# A nanobody against an Spx/MgsR family protein

The surface this nanobody covers spans one face of a helix, a strand and the neighbouring loops, and it mixes acidic and basic side chains with a few nonpolar ones. It belongs to our target, an Spx/MgsR family RNA polymerase-binding regulatory protein from Alphaproteobacteria.

Target sequence: MLKMFGLKKCSTCQKAMGYLDEKRKAYHFSDVKEDELSKDQVAKWSKALGGWEKMINRAGYTWRGLPKAETENLTEAKAVTLALKNPSLIRRPLIEHKDGSVTVGFSEKVRGFIG

Starting nanobody: EVQLVESGGGVVQPGGSLRLSCVASRIDGRIDSMAWYRQTPGNQRDWLATINKYGFTVYADSVKGRFTVSRDNAKNTVYLQMNSLRPEDTALYYCRDQFWGYWGQGTLVTVSS

Predicted complex (target, then binder):
Amino acid sequence: MLKMFGLKKCSTCQKAMGYLDEKRKAYHFSDVKEDELSKDQVAKWSKALGGWEKMINRAGYTWRGLPKAETENLTEAKAVTLALKNPSLIRRPLIEHKDGSVTVGFSEKVRGFIG
Amino acid sequence: EVQLVESGGGVVQPGGSLRLSCVASRIDGRIDSMAWYRQTPGNQRDWLATINKYGFTVYADSVKGRFTVSRDNAKNTVYLQMNSLRPEDTALYYCRDQFWGYWGQGTLVTVSS
Repeated sequence: MLKMFGLKKCSTCQKAMGYLDEKRKAYHFSDVKEDELSKDQVAKWSKALGGWEKMINRAGYTWRGLPKAETENLTEAKAVTLALKNPSLIRRPLIEHKDGSVTVGFSEKVRGFIG
Repeated sequence: EVQLVESGGGVVQPGGSLRLSCVASRIDGRIDSMAWYRQTPGNQRDWLATINKYGFTVYADSVKGRFTVSRDNAKNTVYLQMNSLRPEDTALYYCRDQFWGYWGQGTLVTVSS
């Protein structure tokens, strides 16, 4: 089962849903602000991506608005906690593929991986 | 197991309107994202519109501004309001459960003068 996580109003998430619908793929979509995320789930995403830096968007307004003390010297554990408190930090869409791999965004490479 | 039943198809003149319904029955789980597709003979089923469980919608370019998808979760029903119908909208219309991948049997829409 392909599972997509993001925000319902995110344009990239909307493009990803339309792509899957056109390809008649089965999927589940969850809005990370409306559906509560678990610590275990976010930790698994970070590990699958190769670290919190690959999961967390540091280019957006949510990151820039955080106190420096909260964003300095992040460990995996701190980053997971920060993402749970601020789900908008998670790069969108985050996709759990049928084979258990995880991707973020909806680049041509991600589209090719889906097929 | 989920069964999907479409209804509301019929014959309408160009420029007319129809409202299709898709009722999900024998549900073991919640209705998630639901979509409408249509099919003409000899072709694949073309995606038209999707509504997710949060009520957010996505439309194919070919139907934006003319078709509206909505849902009534209390009735396990999804609707497709079709306005400004054209002869090329003539097709068998299907609803699909995007989580389980189940299809309904379809309802025929004919747009002819």

All structures and outcomes here are computed, and none comes from an experiment. Residues are numbered sequentially along each chain, with no antibody scheme. Each round makes one edit to the parent, the best design so far.

## Round 1: F99→E

In the binder's CDR3, F99 rests against target M1 and H28. Against the target, the F99→E form is predicted to perform better than the parent, and replaces it. Glutamate keeps both contacts and adds a hydrogen bond to H28, while binder W100 now reaches M1. Either addition may help.

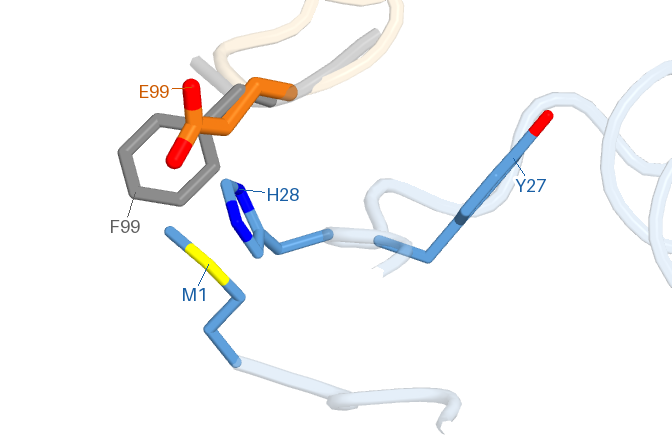
F99→E beside target M1, Y27 and H28, with the old side chain gray, the new one orange and target residues blue. In every panel, a dashed line is a polar contact in that particular model; a bond that most other predictions lack is treated as absent in the text.

## Round 2: Y54→T

Y54, in CDR2, touches target K8, F29, D31 and E34, and hydrogen-bonds to D35 and the D31 backbone. Y54→T strongly disfavors predicted binding, so the parent stays. No reliable binding arrangement emerges, probably because threonine is too short to span this patch.

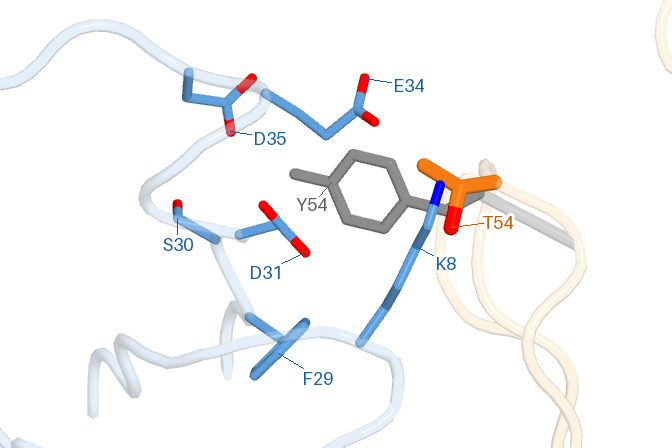
Y54→T overlaid on the parent's pose, with target K8, F29, S30, D31, E34 and D35.

## Round 3: Q98→M

Q98 in CDR3 hydrogen-bonds to target D21 and pairs backbone to backbone with target Y27. The computed effect of Q98→M is severely detrimental, and glutamine stays. The variant cannot be placed with confidence. Methionine has similar reach but no hydrogen-bond donor in its side chain, suggesting that the bond to D21 matters.

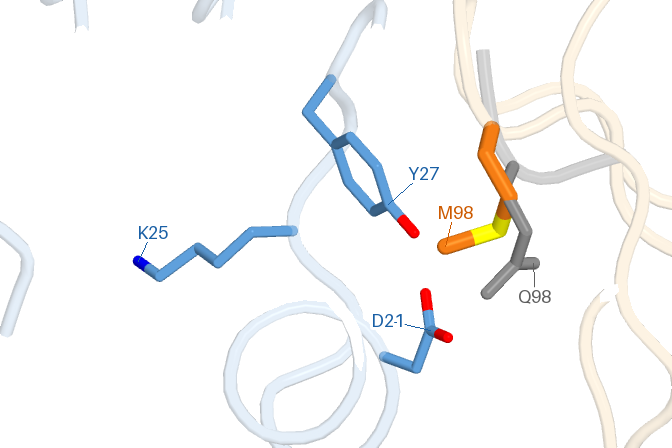
Q98→M with target D21, K25 and Y27.

## Round 4: V58→E

V58 in CDR2 leans on Q14 of the target helix. The V58→E form is predicted to perform far worse than the parent and is dropped. Its placement is uncertain, but a carboxylate here may be repelled by target D21 or lose water without gaining a partner.

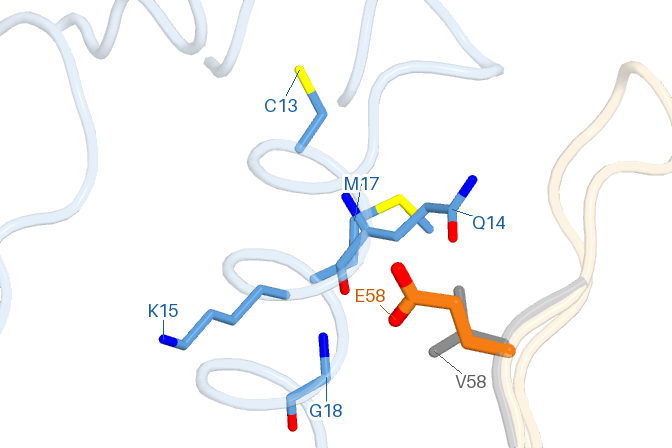
V58→E overlaid on the parent's pose, near target Q14, M17 and G18.

## Round 5: R96→K

R96 in CDR3 lies against target R24 and hydrogen-bonds to its backbone. R96→K strongly disfavors modelled binding, so arginine stays. No dependable complex results. Since lysine keeps the positive charge, the reach and flat shape of arginine's guanidinium group probably count.

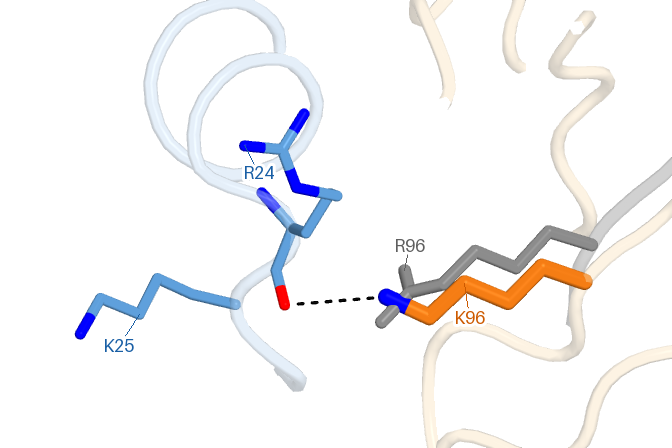
R96→K with target R24 and K25.

## Round 6: E99→M

Binder E99 touches target M1 and H28, with a hydrogen bond to the histidine. The predicted effect of E99→M is favorable, and this becomes the parent. Methionine contacts both residues without that bond, which is therefore dispensable. Glutamate and methionine may both fit better than phenylalanine because they are flexible, with methionine cheaper to take out of water.

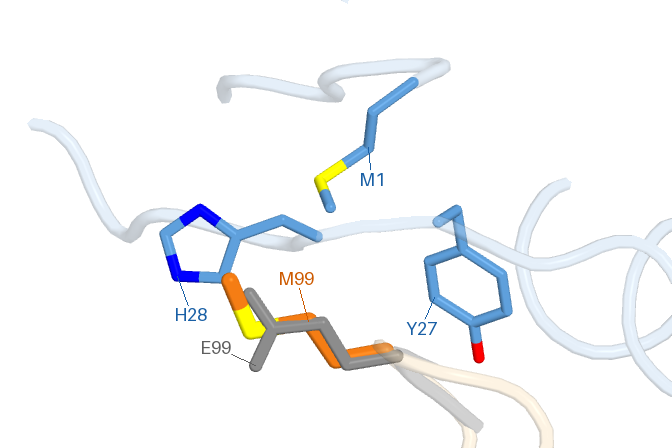
E99→M with target M1, Y27 and H28.

## Round 7: Q98→N

Binder Q98 bonds to target D21, and both touches target Y27 and pairs with its backbone. In the prediction, the Q98→N form performs worse than the parent and is set aside. Asparagine retains these contacts and even adds a hydrogen bond to Y27, so the contacts do not explain the loss. Perhaps the shorter amide bonds with poorer geometry.

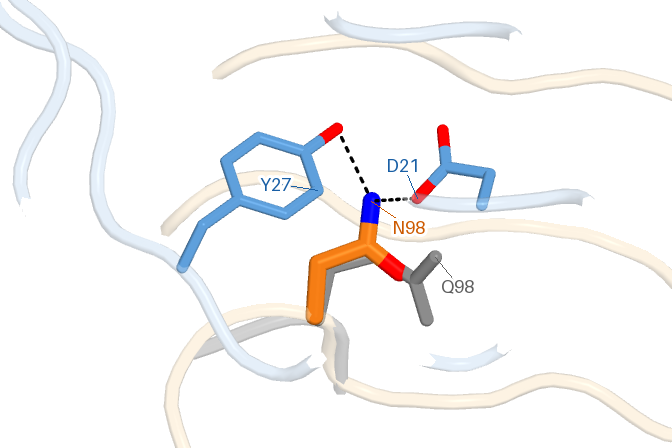
Q98→N with target D21 and Y27.

## Round 8: F56→Q

F56 in CDR2 sits against target loop residues K8 and K9. F56→Q heavily disfavors computed binding and is discarded. The nanobody adopts a different pose, with Q56 touching target R24 and A26 and bonding to the R24 backbone. A nonpolar side chain here may help hold the original arrangement.

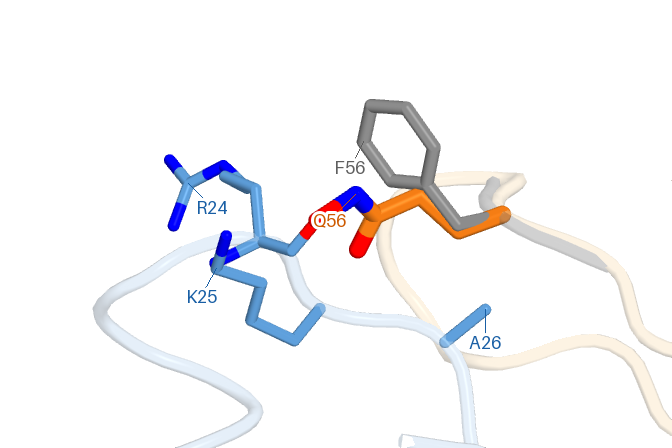
F56→Q with the parent overlaid on the variant's pose, near target R24, K25 and A26.

## Round 9: T50→K

T50 in CDR2 touches target D21 and hydrogen-bonds to it. The modelled effect of T50→K is highly detrimental, leaving the parent unchanged. Although lysine could in principle pair with aspartate, no convincing pose appears. There is probably too little room for so long a side chain.

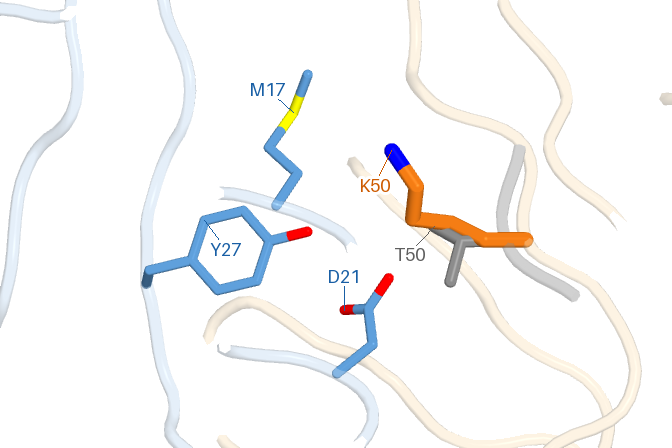
T50→K with target M17, D21 and Y27.

## Round 10: K53→I

K53 in CDR2 forms a salt bridge with target D35. The K53→I form is expected to perform worse than the parent, so lysine remains. Isoleucine finds no consistent partner on the target, and the lost charge pair is the likely cost.

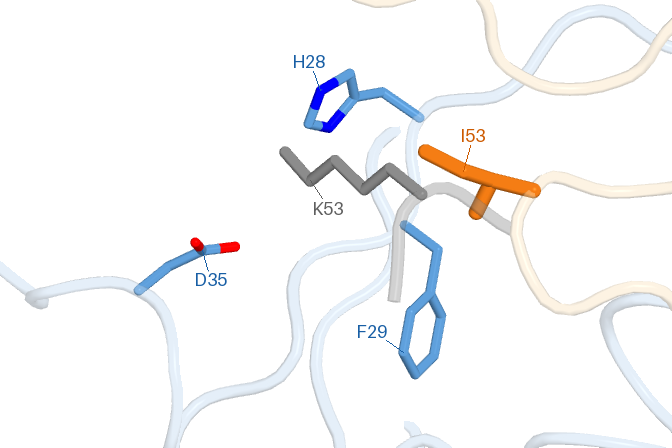
K53→I with target H28, F29 and D35.

## Round 11: V58→Y

Binder V58 contacts target Q14. V58→Y has a roughly neutral influence on predicted binding and is not carried forward. Tyrosine instead touches target M17 and G18 and hydrogen-bonds to D21 and Y27, while binder T50 loses its packing against D21. The gains and losses may cancel.

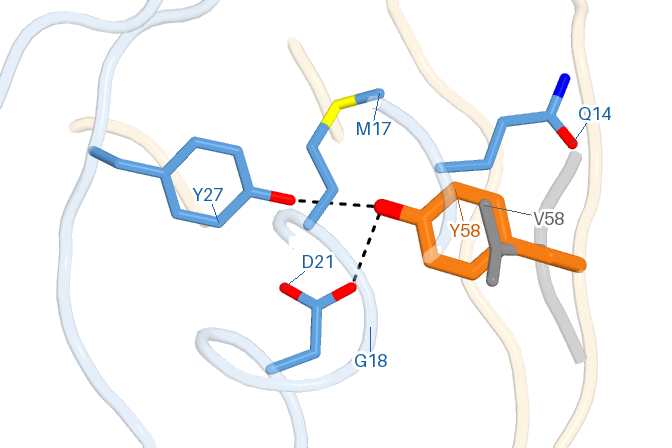
V58→Y with target Q14, M17, G18, D21 and Y27.

## Round 12: T50→V

Binder T50 offers its hydroxyl to target D21, and valine puts a methyl in that place. The predicted effect of T50→V is strongly detrimental, so threonine stays. The variant has no well-defined position on the target. Because the two residues are almost the same shape, this points to the hydrogen bond itself.

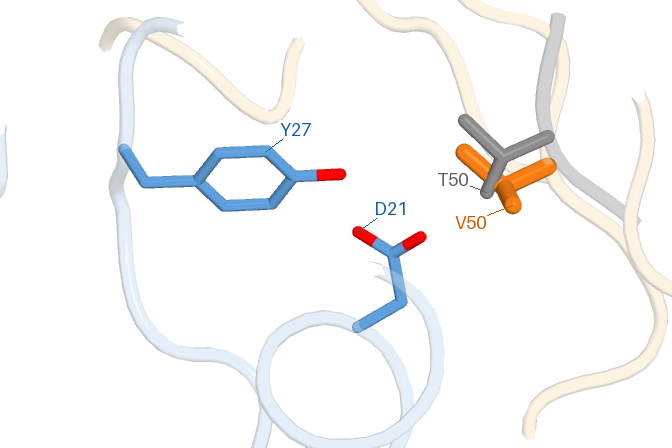
T50→V with target D21 and Y27.

## Round 13: F56→L

Binder F56 lies against target K8 and K9. The F56→L form is computed to perform on a par with the parent, which is retained. Leucine touches target K8, Q14 and M17. Binder Y54 gains packing against target D35, while binder V58 loses Q14. Taken with round 8, this suggests that nonpolar bulk matters more here than an aromatic ring.

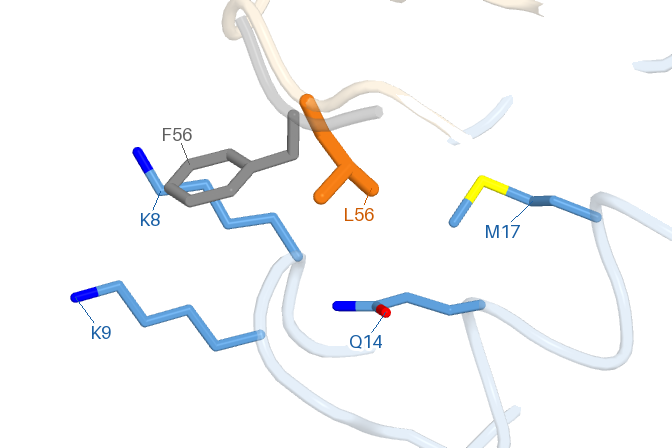
F56→L with target K8, K9, Q14 and M17.

## Round 14: V58→I

Binder V58 touches target Q14, and isoleucine adds one carbon. V58→I favors predicted binding, giving a new parent. I58 keeps Q14 and also reaches target M17, although binder W47 loses contact with target G18. A modest nonpolar extension seems to fill space along the helix while preserving the Q14 contact that tyrosine gives up.

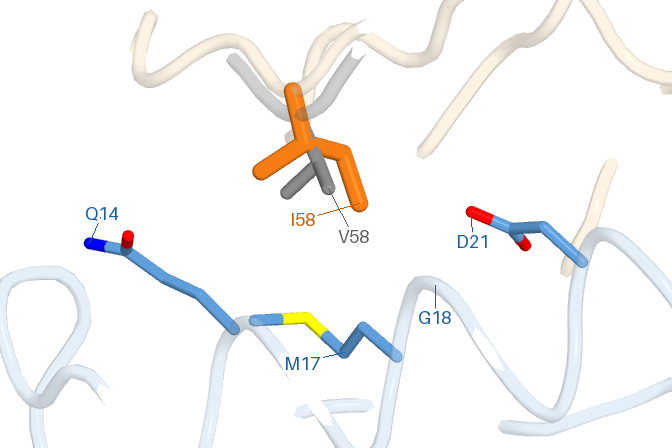
V58→I with target Q14, M17, G18 and D21.

## Round 15: Y54→I

Binder Y54 spans target K8, F29, D31, E34 and D35, bonding to D35 and the D31 backbone. The computed effect of Y54→I is very detrimental, and the edit is dropped. Isoleucine touches only K8, so a nonpolar branch apparently cannot stand in for the ring and its hydroxyl.

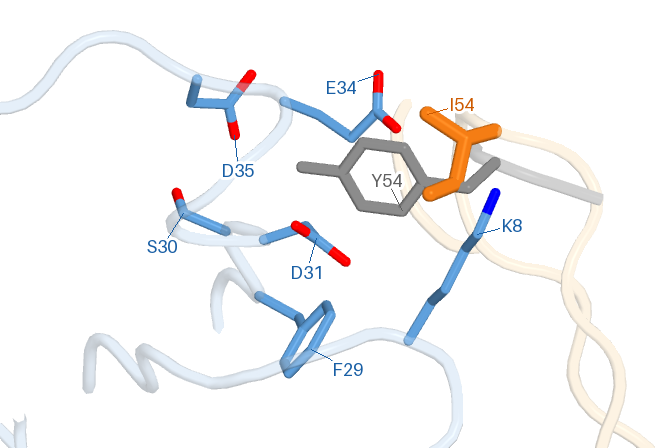
Y54→I with target K8, F29, S30, D31, E34 and D35.

## Round 16: Y54→S

Serine keeps a hydroxyl but removes the ring that binder Y54 lays across target K8, F29 and the acidic residues nearby. The Y54→S form is predicted to perform far worse than the parent, so tyrosine stays. The pose shifts, and S54 only grazes target E34. Binder K53 loses its bonds to target H28 and D35, and binder F56 leaves target K9. The tyrosine probably helps seat the whole loop.

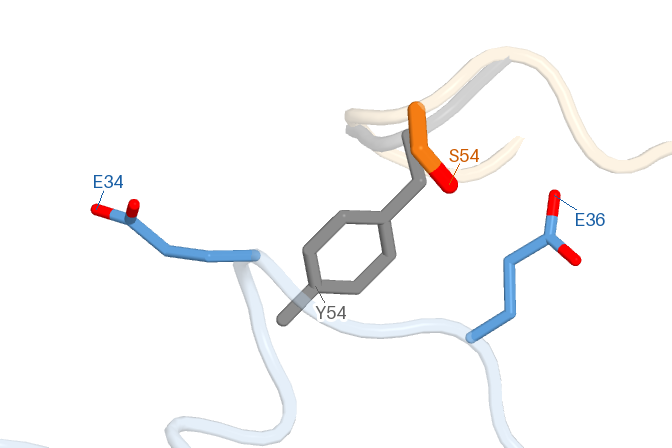
Y54→S with the parent overlaid on the variant's pose, near target E34 and E36.

## Round 17: Q98→R

Binder Q98 bonds to target D21 and the Y27 backbone. Q98→R greatly disfavors modelled binding and is not kept. Arginine preserves the backbone pairing, touches both residues, forms a salt bridge with D21 and bonds to the target K25 backbone, while binder K53 loses its bond to target H28. These contacts do not account for so large a loss, though crowding or a buried charge might.

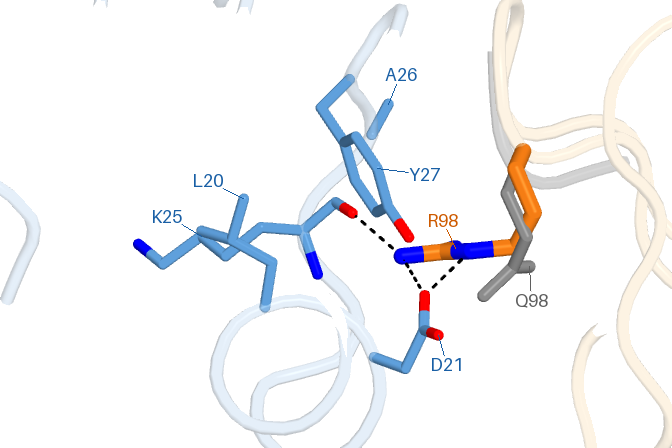
Q98→R with target L20, D21, K25, A26 and Y27.

## Round 18: R96→Y

Binder R96 holds target R24 through packing and a bond to its backbone. The predicted effect of R96→Y is severely detrimental, and the parent stands. Tyrosine makes no lasting target contact. Binder D32 and K53 lose their bonds to target H28, binder Q98 trades target D21 for the K25 backbone, and binder W47 regains target G18. Arginine thus seems to support hydrogen bonds well beyond its own.

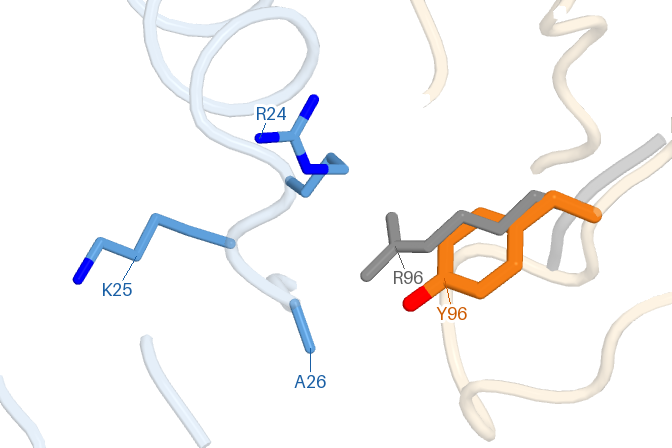
R96→Y with target R24, K25 and A26.

## What this target wants

The best design comes from round 14. It carries V58→I and F99→M, the latter by way of glutamate, and is predicted to bind far better than the start.

Final nanobody: EVQLVESGGGVVQPGGSLRLSCVASRIDGRIDSMAWYRQTPGNQRDWLATINKYGFTIYADSVKGRFTVSRDNAKNTVYLQMNSLRPEDTALYYCRDQMWGYWGQGTLVTVSS

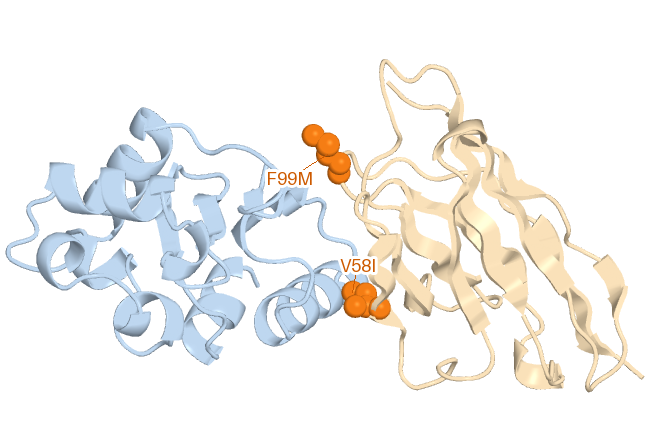
The final complex, with the target pale blue, the binder pale orange and the side chains changed by V58→I and F99→M as orange spheres.

The predictions favor precisely sized polar partners for the target's charged residues. Target D21 takes hydrogen bonds from binder T50 and Q98, both neutral. Target R24 is met by binder R96, along with framework residues Y37, Q44, R45 and W103. Around target D31 to D35, the binder does best with tyrosine at 54 and lysine at 53.

Nonpolar contacts leave more freedom. The predictions favor flexible methionine at binder position 99, against target M1 and H28, and isoleucine at 58, against target Q14 and M17. Either phenylalanine or leucine serves at 56.

On the binder, they argue against shrinking Y54, removing the T50 hydroxyl, replacing R96 even with lysine, and placing glutamine at 56 or glutamate at 58. They also disfavor shortening or removing the Q98 amide side chain, and putting long positive side chains at 50 or 98, however inviting the charge on target D21 looks.